# Side-chain requirements for an antibody Fv directed at the UPF0125 protein HNR38_000361

A surface that mixes aromatic rings, exposed backbone and charges of both signs poses a difficult chemical problem: a binder must cover the nonpolar groups without depriving the polar ones of partners. The UPF0125 protein HNR38_000361, from Gammaproteobacteria, presented such a site, spread over strands and loops. All structures and binding outcomes described here came from computation, and none was measured.

Target sequence: MQVEVAYARPDKQRIVPVKVPEGTTVLEAVKLSGITEVFPEIEPDAIDMGIFGKVVKSPSEQALREGDRIELYRPLKIDPKQARLNRARKKG

Starting antibody Fv: VH: QVQLVQSGAEVKKPGASVKVSCKASGYTFTKYAIHWVRQAPGQGLEWMGYIIHIGGLTKYNEKFRGKATMTSDTSASTAYMELSSLRSDDTAVYYCARLSGSGPSFGYWGQGTTVTVSS VL: DIVMTQSPSTLSASVGDRVTITCKASQDISKYLAWYQQKPGKAPKLLISDASTLQSGVPSRFSGSGSGTEFTLTISSLQPDDFATYFCQQYYTRDLTFGQGTKLEIK

A model of the two together, with the target as the first chain:
Amino acid sequence: MQVEVAYARPDKQRIVPVKVPEGTTVLEAVKLSGITEVFPEIEPDAIDMGIFGKVVKSPSEQALREGDRIELYRPLKIDPKQARLNRARKKG
Amino acid sequence: QVQLVQSGAEVKKPGASVKVSCKASGYTFTKYAIHWVRQAPGQGLEWMGYIIHIGGLTKYNEKFRGKATMTSDTSASTAYMELSSLRSDDTAVYYCARLSGSGPSFGYWGQGTTVTVSS
Amino acid sequence: DIVMTQSPSTLSASVGDRVTITCKASQDISKYLAWYQQKPGKAPKLLISDASTLQSGVPSRFSGSGSGTEFTLTISSLQPDDFATYFCQQYYTRDLTFGQGTKLEIK
């Protein structure tokens, strides 16, 4: 099946198509894509990953569907005010 | 509770641009993209695309590529959609929407922003 | 793109009627279909996800069924609040598409 791995910075974006077996997980596809060769700052075992704009809880366990786009969420430094607001709003 | 509150109605002339805002509350803004959906008068719904707030990653429906530009301000928990080179057929209600917690269906919607393009 | 075709385009019915709205996909979309209700001047409201899963707060007179290419929304006993336009939406692919809508009118 064919999927995509996408990563964006303010100055650069890349979408890498990847052909993978059925049952391939989100994490496995990211490692197979070679996107770290374009963006060496990506740490596949630490970066947040999403599908359809929603963070995947367990990328190592989440199976892909044909045509999925895996979205790599660049770490963002949160200012102290926003961090305080996020803690006050946490769910679960 | 999750809320999406959009900016007010706009009346524009052909060739102008408009920027619609969508302010989110009641959830962690960075965990969910904002999607945009168009509804022309008397017509159905058309998915326009989404923005991931961290990094600015976007996906556009190809129909709206070059017409719409999606941005966001994470510190304000607000997403934006700018429509350029407006034409009369851009007259529509524009909704922002967020996925429900359990799948890629839209559980949360803004109230809509009517954009009217008239000569 | 996956084309979603609804039928009928307009349906006239009376309070208490059982009504059925059909959505047909141009390809197999498994169960990955949602139903929305929209009233004039209002945003759509999600009713059903995964073809048949009723959303919290949606009355039990609404039900959904189907898989593959054909899907139905059923209202078992029509109420005044149910006169609206209904849309199906597929999410089998990352290019989301909606049906053209079915307007349910009072007769």

Residues are numbered sequentially along each chain. Each design carried one replacement and was compared with the parent sequence, meaning the best-ranked sequence at that point.

## 1. Light-chain L96P

Against the target, the light-chain L96P design was predicted to outperform the parent sequence. Both leucine and proline at this CDR-L3 position lay against target F52. With proline, heavy-chain F106 also reached F52 and light-chain R94 met target D68, suggesting that the constrained ring helped to position its neighbours. The replacement was carried forward.

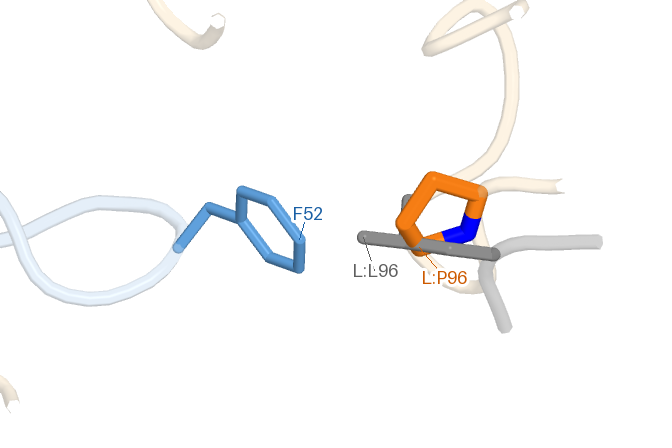
Light-chain L96P beside target F52, with the old side chain gray, the new one orange and target residues blue. Dashes in these pictures mark polar contacts in a single prediction; the description keeps to bonds found in a majority of the models.

## 2. Heavy-chain K31G

Heavy-chain K31G weakened the modelled interaction. The CDR-H1 lysine had formed a salt bridge with target D48, whereas glycine only grazed the surface. Contacts of heavy-chain L99 with target K54 and light-chain R94 with target D68 also disappeared. Loss of the charge pair probably contributed, and lysine was kept.

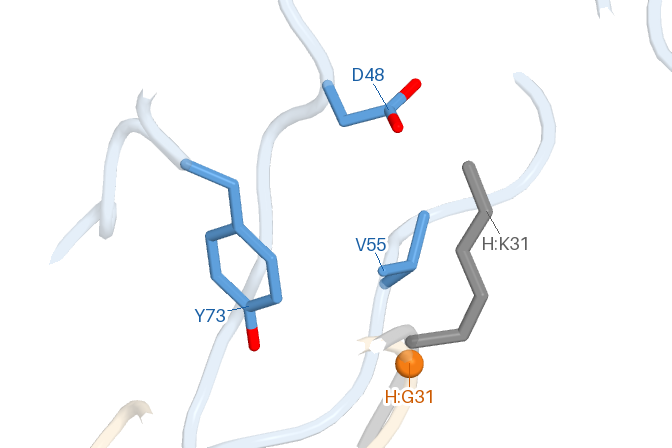
Heavy-chain K31G with target D48, V55 and Y73.

## 3. Heavy-chain K31F

Binding computed for heavy-chain K31F showed a large loss relative to the parent sequence. Phenylalanine rested against target V55 and made a backbone hydrogen bond with it, but the D48 salt bridge was again absent, as was the contact of heavy-chain L99 with target K54. Nonpolar bulk apparently could not substitute for charge, although the contacts did not explain why this loss was so large.

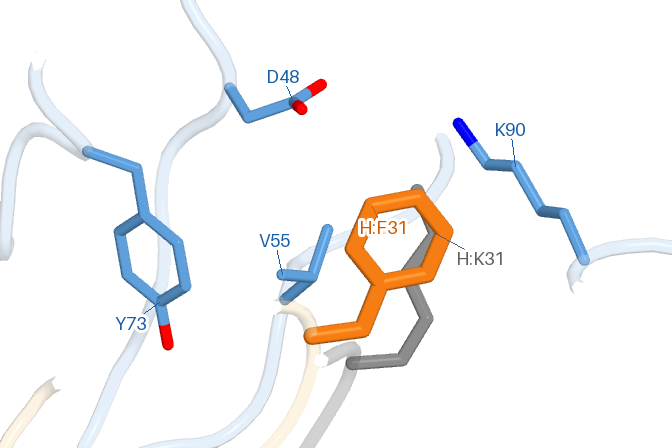
Heavy-chain K31F with target D48, V55, Y73 and K90.

## 4. Light-chain Y32W

The light-chain Y32W design was predicted to perform on par with the parent sequence. Either aromatic ring at this CDR-L1 position leaned on target R65. Elsewhere, heavy-chain K31 gained a backbone hydrogen bond with target V55, while heavy-chain L99 lost touch with target K54. The larger ring offered no evident advantage, and tyrosine stayed.

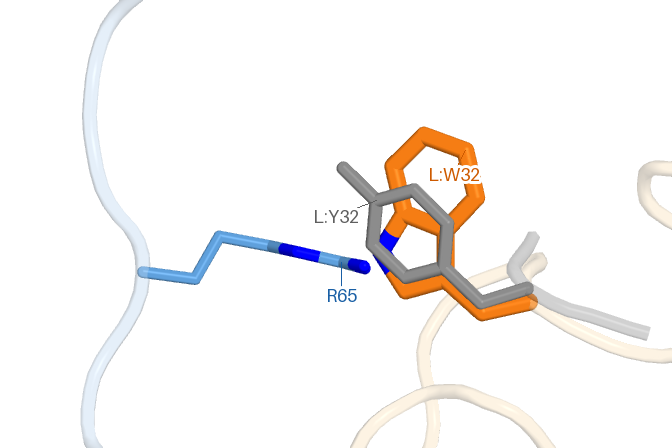
Light-chain Y32W with target R65.

## 5. Heavy-chain S102T

Heavy-chain S102T left the modelled interaction essentially unchanged. Serine and threonine at this CDR-H3 position both merely brushed target K54, so the added methyl group probably had little to engage. It was not retained.

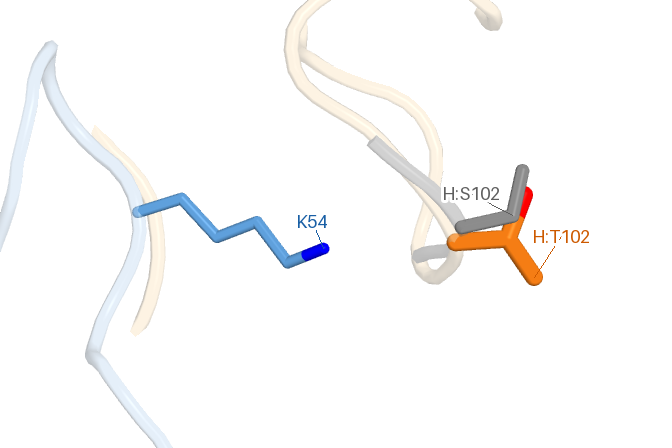
Heavy-chain S102T with target K54.

## 6. Light-chain Y32R

For light-chain Y32R, computed binding fell below that of the parent sequence. Arginine preserved tyrosine's contact with target R65 but brought like charges together, making repulsion a plausible cause. The interface also loosened elsewhere: heavy-chain L57 left target Q13, heavy-chain F106 left target F52, and light-chain R94 left target D68.

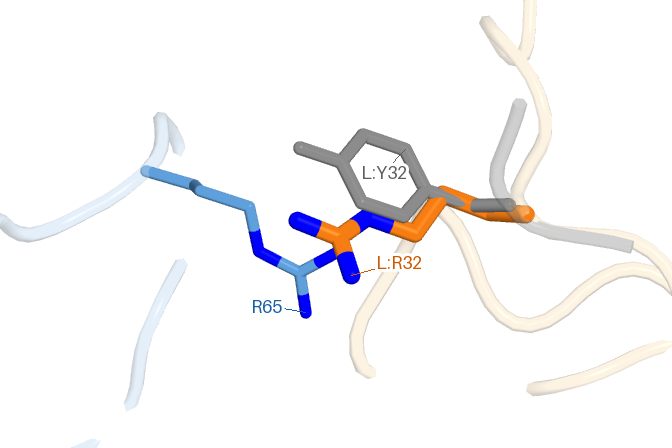
Light-chain Y32R with target R65.

## 7. Heavy-chain Y50D

Against the target, heavy-chain Y50D was predicted to perform far worse than the parent sequence. The CDR-H2 tyrosine had lain against target F52 and E71 and hydrogen-bonded to the latter. The variant could not be placed reliably, so its contacts were unknown. Aspartate presumably removed the aromatic cover while setting a negative charge near the glutamate.

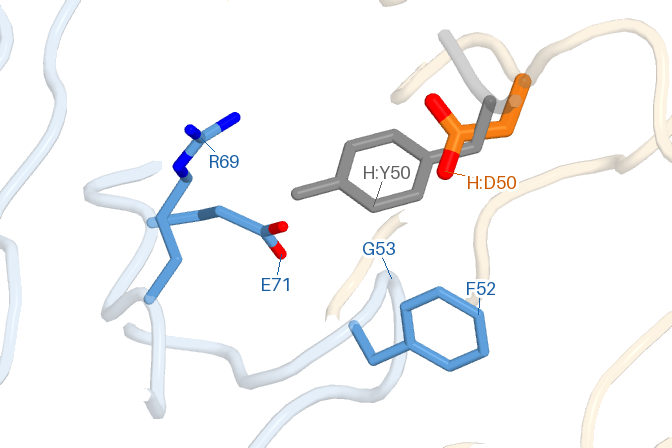
Heavy-chain Y50D with target F52, G53, R69 and E71.

## 8. Heavy-chain I52Y

Heavy-chain I52Y severely weakened the modelled interaction. Isoleucine in CDR-H2 had fitted against target E71 and Y73, and no trustworthy arrangement of the complex emerged with tyrosine. The longer, rigid side chain may have been too large for that space.

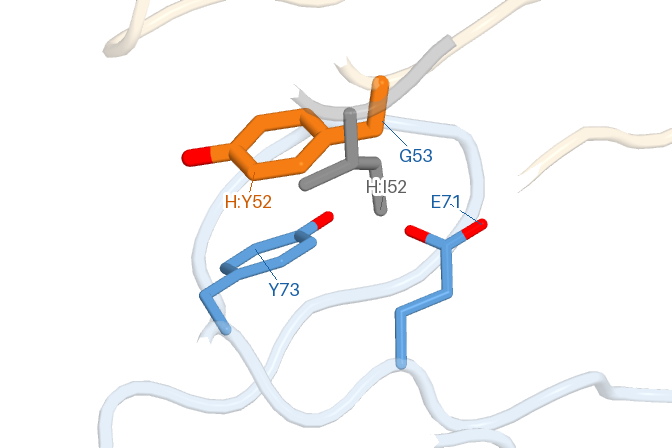
Heavy-chain I52Y with target G53, E71 and Y73.

## 9. Heavy-chain A33G

Binding computed for heavy-chain A33G showed a gain over the parent sequence. This CDR-H1 position kept its backbone hydrogen bond with target G53 while giving up alanine's nonpolar contact there. Heavy-chain Y50 now reached G53, and heavy-chain K31 formed a backbone hydrogen bond with target V55. Removing the methyl group may have let the two backbones settle together. Glycine entered the parent sequence.

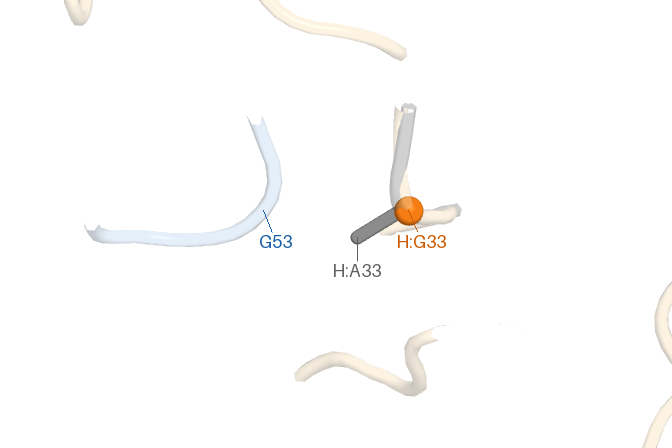
Heavy-chain A33G with target G53, the old binder superimposed on the new pose.

## 10. Heavy-chain G55D

The heavy-chain G55D design was predicted to roughly match the parent sequence. Where the CDR-H2 glycine had scarcely reached the target, aspartate contacted target A8 and R9 and formed a salt bridge with R74. Heavy-chain F106, however, lost target F52. That loss, or the cost of stripping water from the carboxylate, may have offset the gains, and glycine remained.

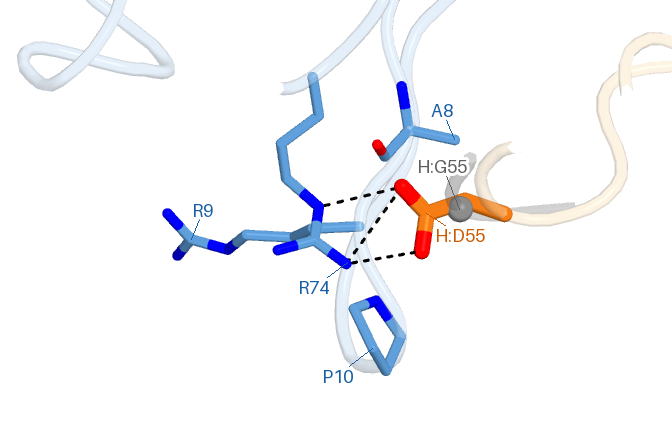
Heavy-chain G55D with target A8, R9, P10 and R74.

## 11. Heavy-chain I54L

Heavy-chain I54L strengthened the modelled interaction. Both isomers at this CDR-H2 position nestled against target Y73, R74 and L76, but leucine added a backbone hydrogen bond with R74. Heavy-chain I52 also reached target G53, while heavy-chain L99 left target K54. Moving the side-chain branch away from the backbone plausibly allowed the new bond. Leucine was carried forward.

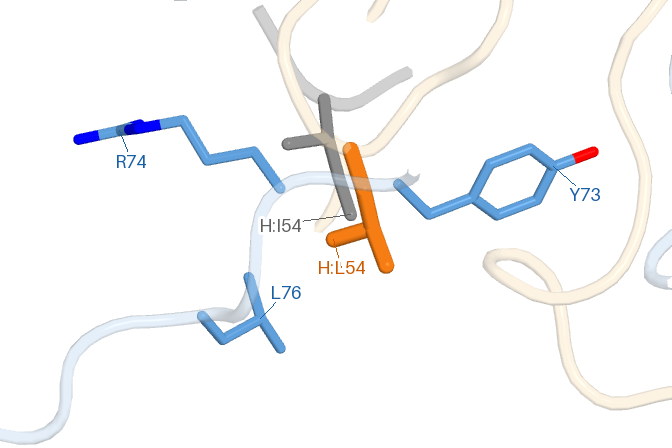
Heavy-chain I54L with target Y73, R74 and L76.

## 12. Heavy-chain G33R

For heavy-chain G33R, computed binding fell far below that of the parent sequence. Glycine had paired its backbone with target G53, whereas the arginine variant yielded no dependable structure of the complex. Given that even alanine was less favourable here, crowding was the likely explanation.

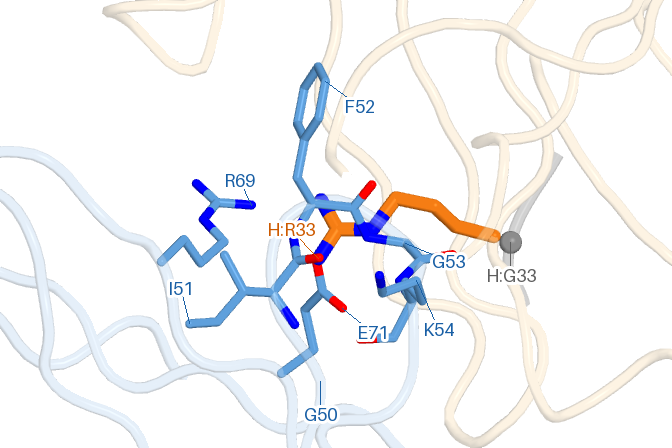
Heavy-chain G33R superimposed on the earlier design's pose, with target G50 through K54, R69 and E71.

## 13. Heavy-chain P104Y

Against the target, heavy-chain P104Y was predicted to perform better than the parent sequence. Proline in CDR-H3 had only skimmed target F52, while tyrosine spread across I51, F52 and K54. The backbones of heavy-chain S100 and G103 also gained hydrogen bonds to target K54. A broader ring and a less constrained loop apparently outweighed the lost contacts of heavy-chain I52 with target G53 and light-chain R94 with target D68. Tyrosine was retained.

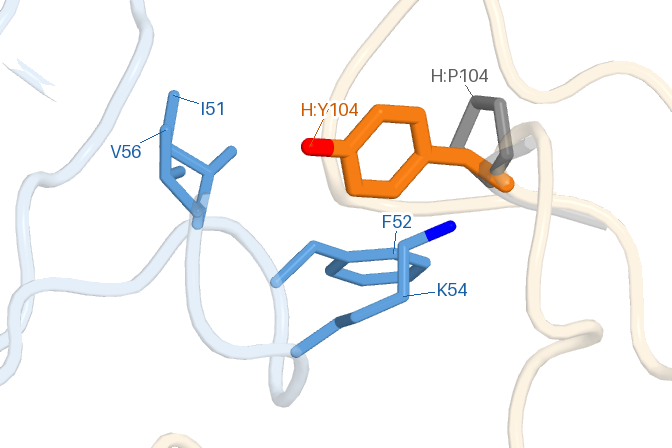
Heavy-chain P104Y with target I51, F52, K54 and V56.

## 14. Heavy-chain L54D

Heavy-chain L54D left the modelled interaction about as strong as before. Aspartate gave up leucine's packing against target Y73, R74 and L76, but its backbone still hydrogen-bonded to R74. Heavy-chain K59, Y104 and F106 also lost contact with target R69, I51 and F52, respectively. These losses did not readily explain parity, though hydrogen bonding may have mattered more here than nonpolar bulk. Leucine stayed.

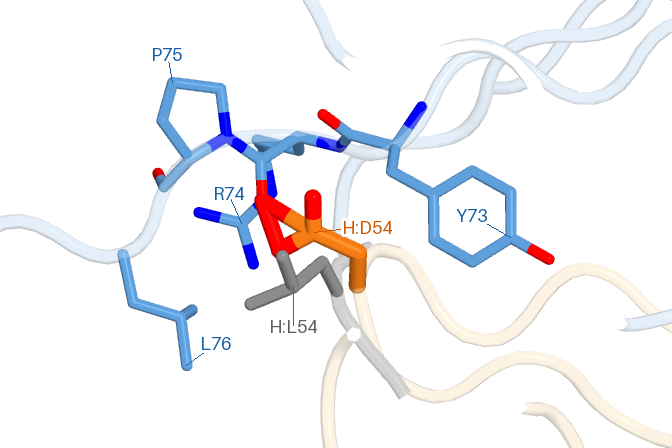
Heavy-chain L54D with target Y73, R74, P75 and L76.

## 15. Light-chain Y32E

Binding computed for light-chain Y32E showed parity with the parent sequence. Glutamate exchanged tyrosine's ring contact with target R65 for a salt bridge. That arginine thus seemed about equally well served by an aromatic or an acidic partner, and less well by another arginine. Tyrosine was kept.

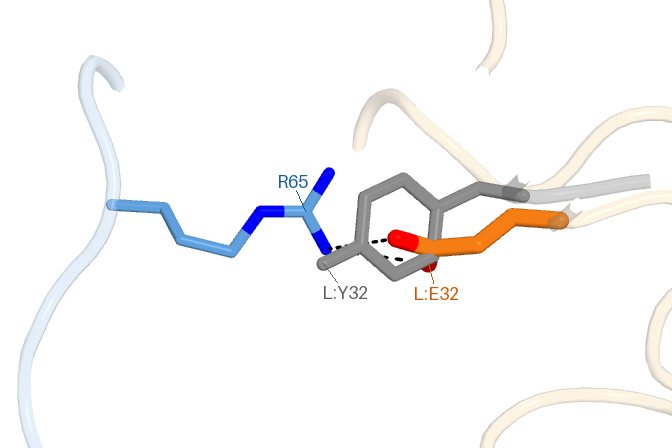
Light-chain Y32E with target R65.

## 16. Heavy-chain S102N

The heavy-chain S102N design was predicted to perform on par with the parent sequence. Like serine and threonine, asparagine made only glancing contact with target K54, consistent with a peripheral side chain. Serine remained.

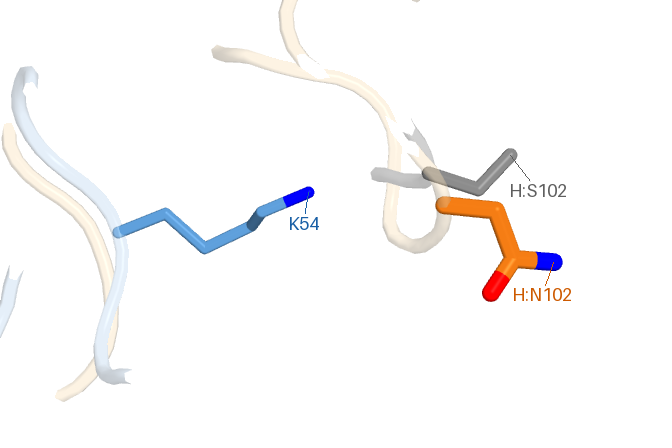
Heavy-chain S102N with target K54.

## What the predictions favoured

The best design overall was design 13, which combined light-chain L96P with heavy-chain A33G, I54L and P104Y. Its predicted binding ranked far above that of the starting Fv, and its interface was modelled with confidence.

Final sequence: VH: QVQLVQSGAEVKKPGASVKVSCKASGYTFTKYGIHWVRQAPGQGLEWMGYIIHLGGLTKYNEKFRGKATMTSDTSASTAYMELSSLRSDDTAVYYCARLSGSGYSFGYWGQGTTVTVSS VL: DIVMTQSPSTLSASVGDRVTITCKASQDISKYLAWYQQKPGKAPKLLISDASTLQSGVPSRFSGSGSGTEFTLTISSLQPDDFATYFCQQYYTRDPTFGQGTKLEIK

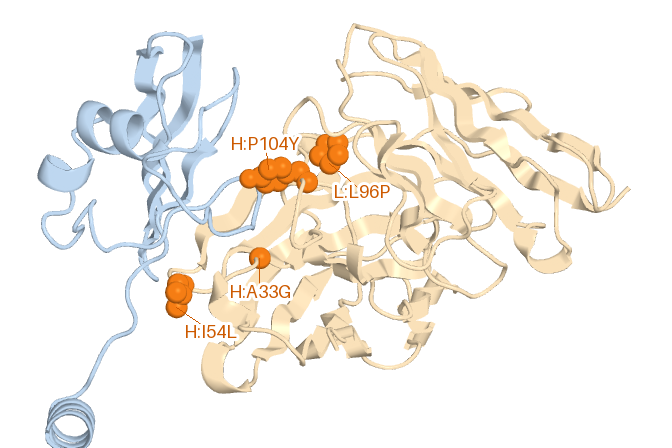
The whole final complex, with the target pale blue, the binder pale orange and side chains that differ from the start as orange spheres.

The predictions favoured enclosing target F52 in largely aromatic and nonpolar groups, notably heavy-chain Y50 and Y104 and light-chain P96. Heavy-chain H35, W47, L99 and F106 and light-chain R94 completed that enclosure but were not varied. Around it ran backbone hydrogen bonds, from heavy-chain G33 to target G53, heavy-chain K31 to target V55, heavy-chain L54 to target R74, and CDR-H3 to target K54.

On the heavy chain, the preferred side chains were lysine at 31 opposite target D48, glycine at 33, tyrosine at 50 and 104, and isoleucine at 52. Leucine and aspartate served comparably at 54, position 55 accepted glycine or aspartate, and 102 tolerated small polar residues. On the light chain, proline was preferred at 96, and 32 could be aromatic or acidic. The predictions argued against removing the charge at heavy-chain 31, adding bulk at heavy-chain 33 or 52, placing an acid at heavy-chain 50, or setting a positive charge at light-chain 32.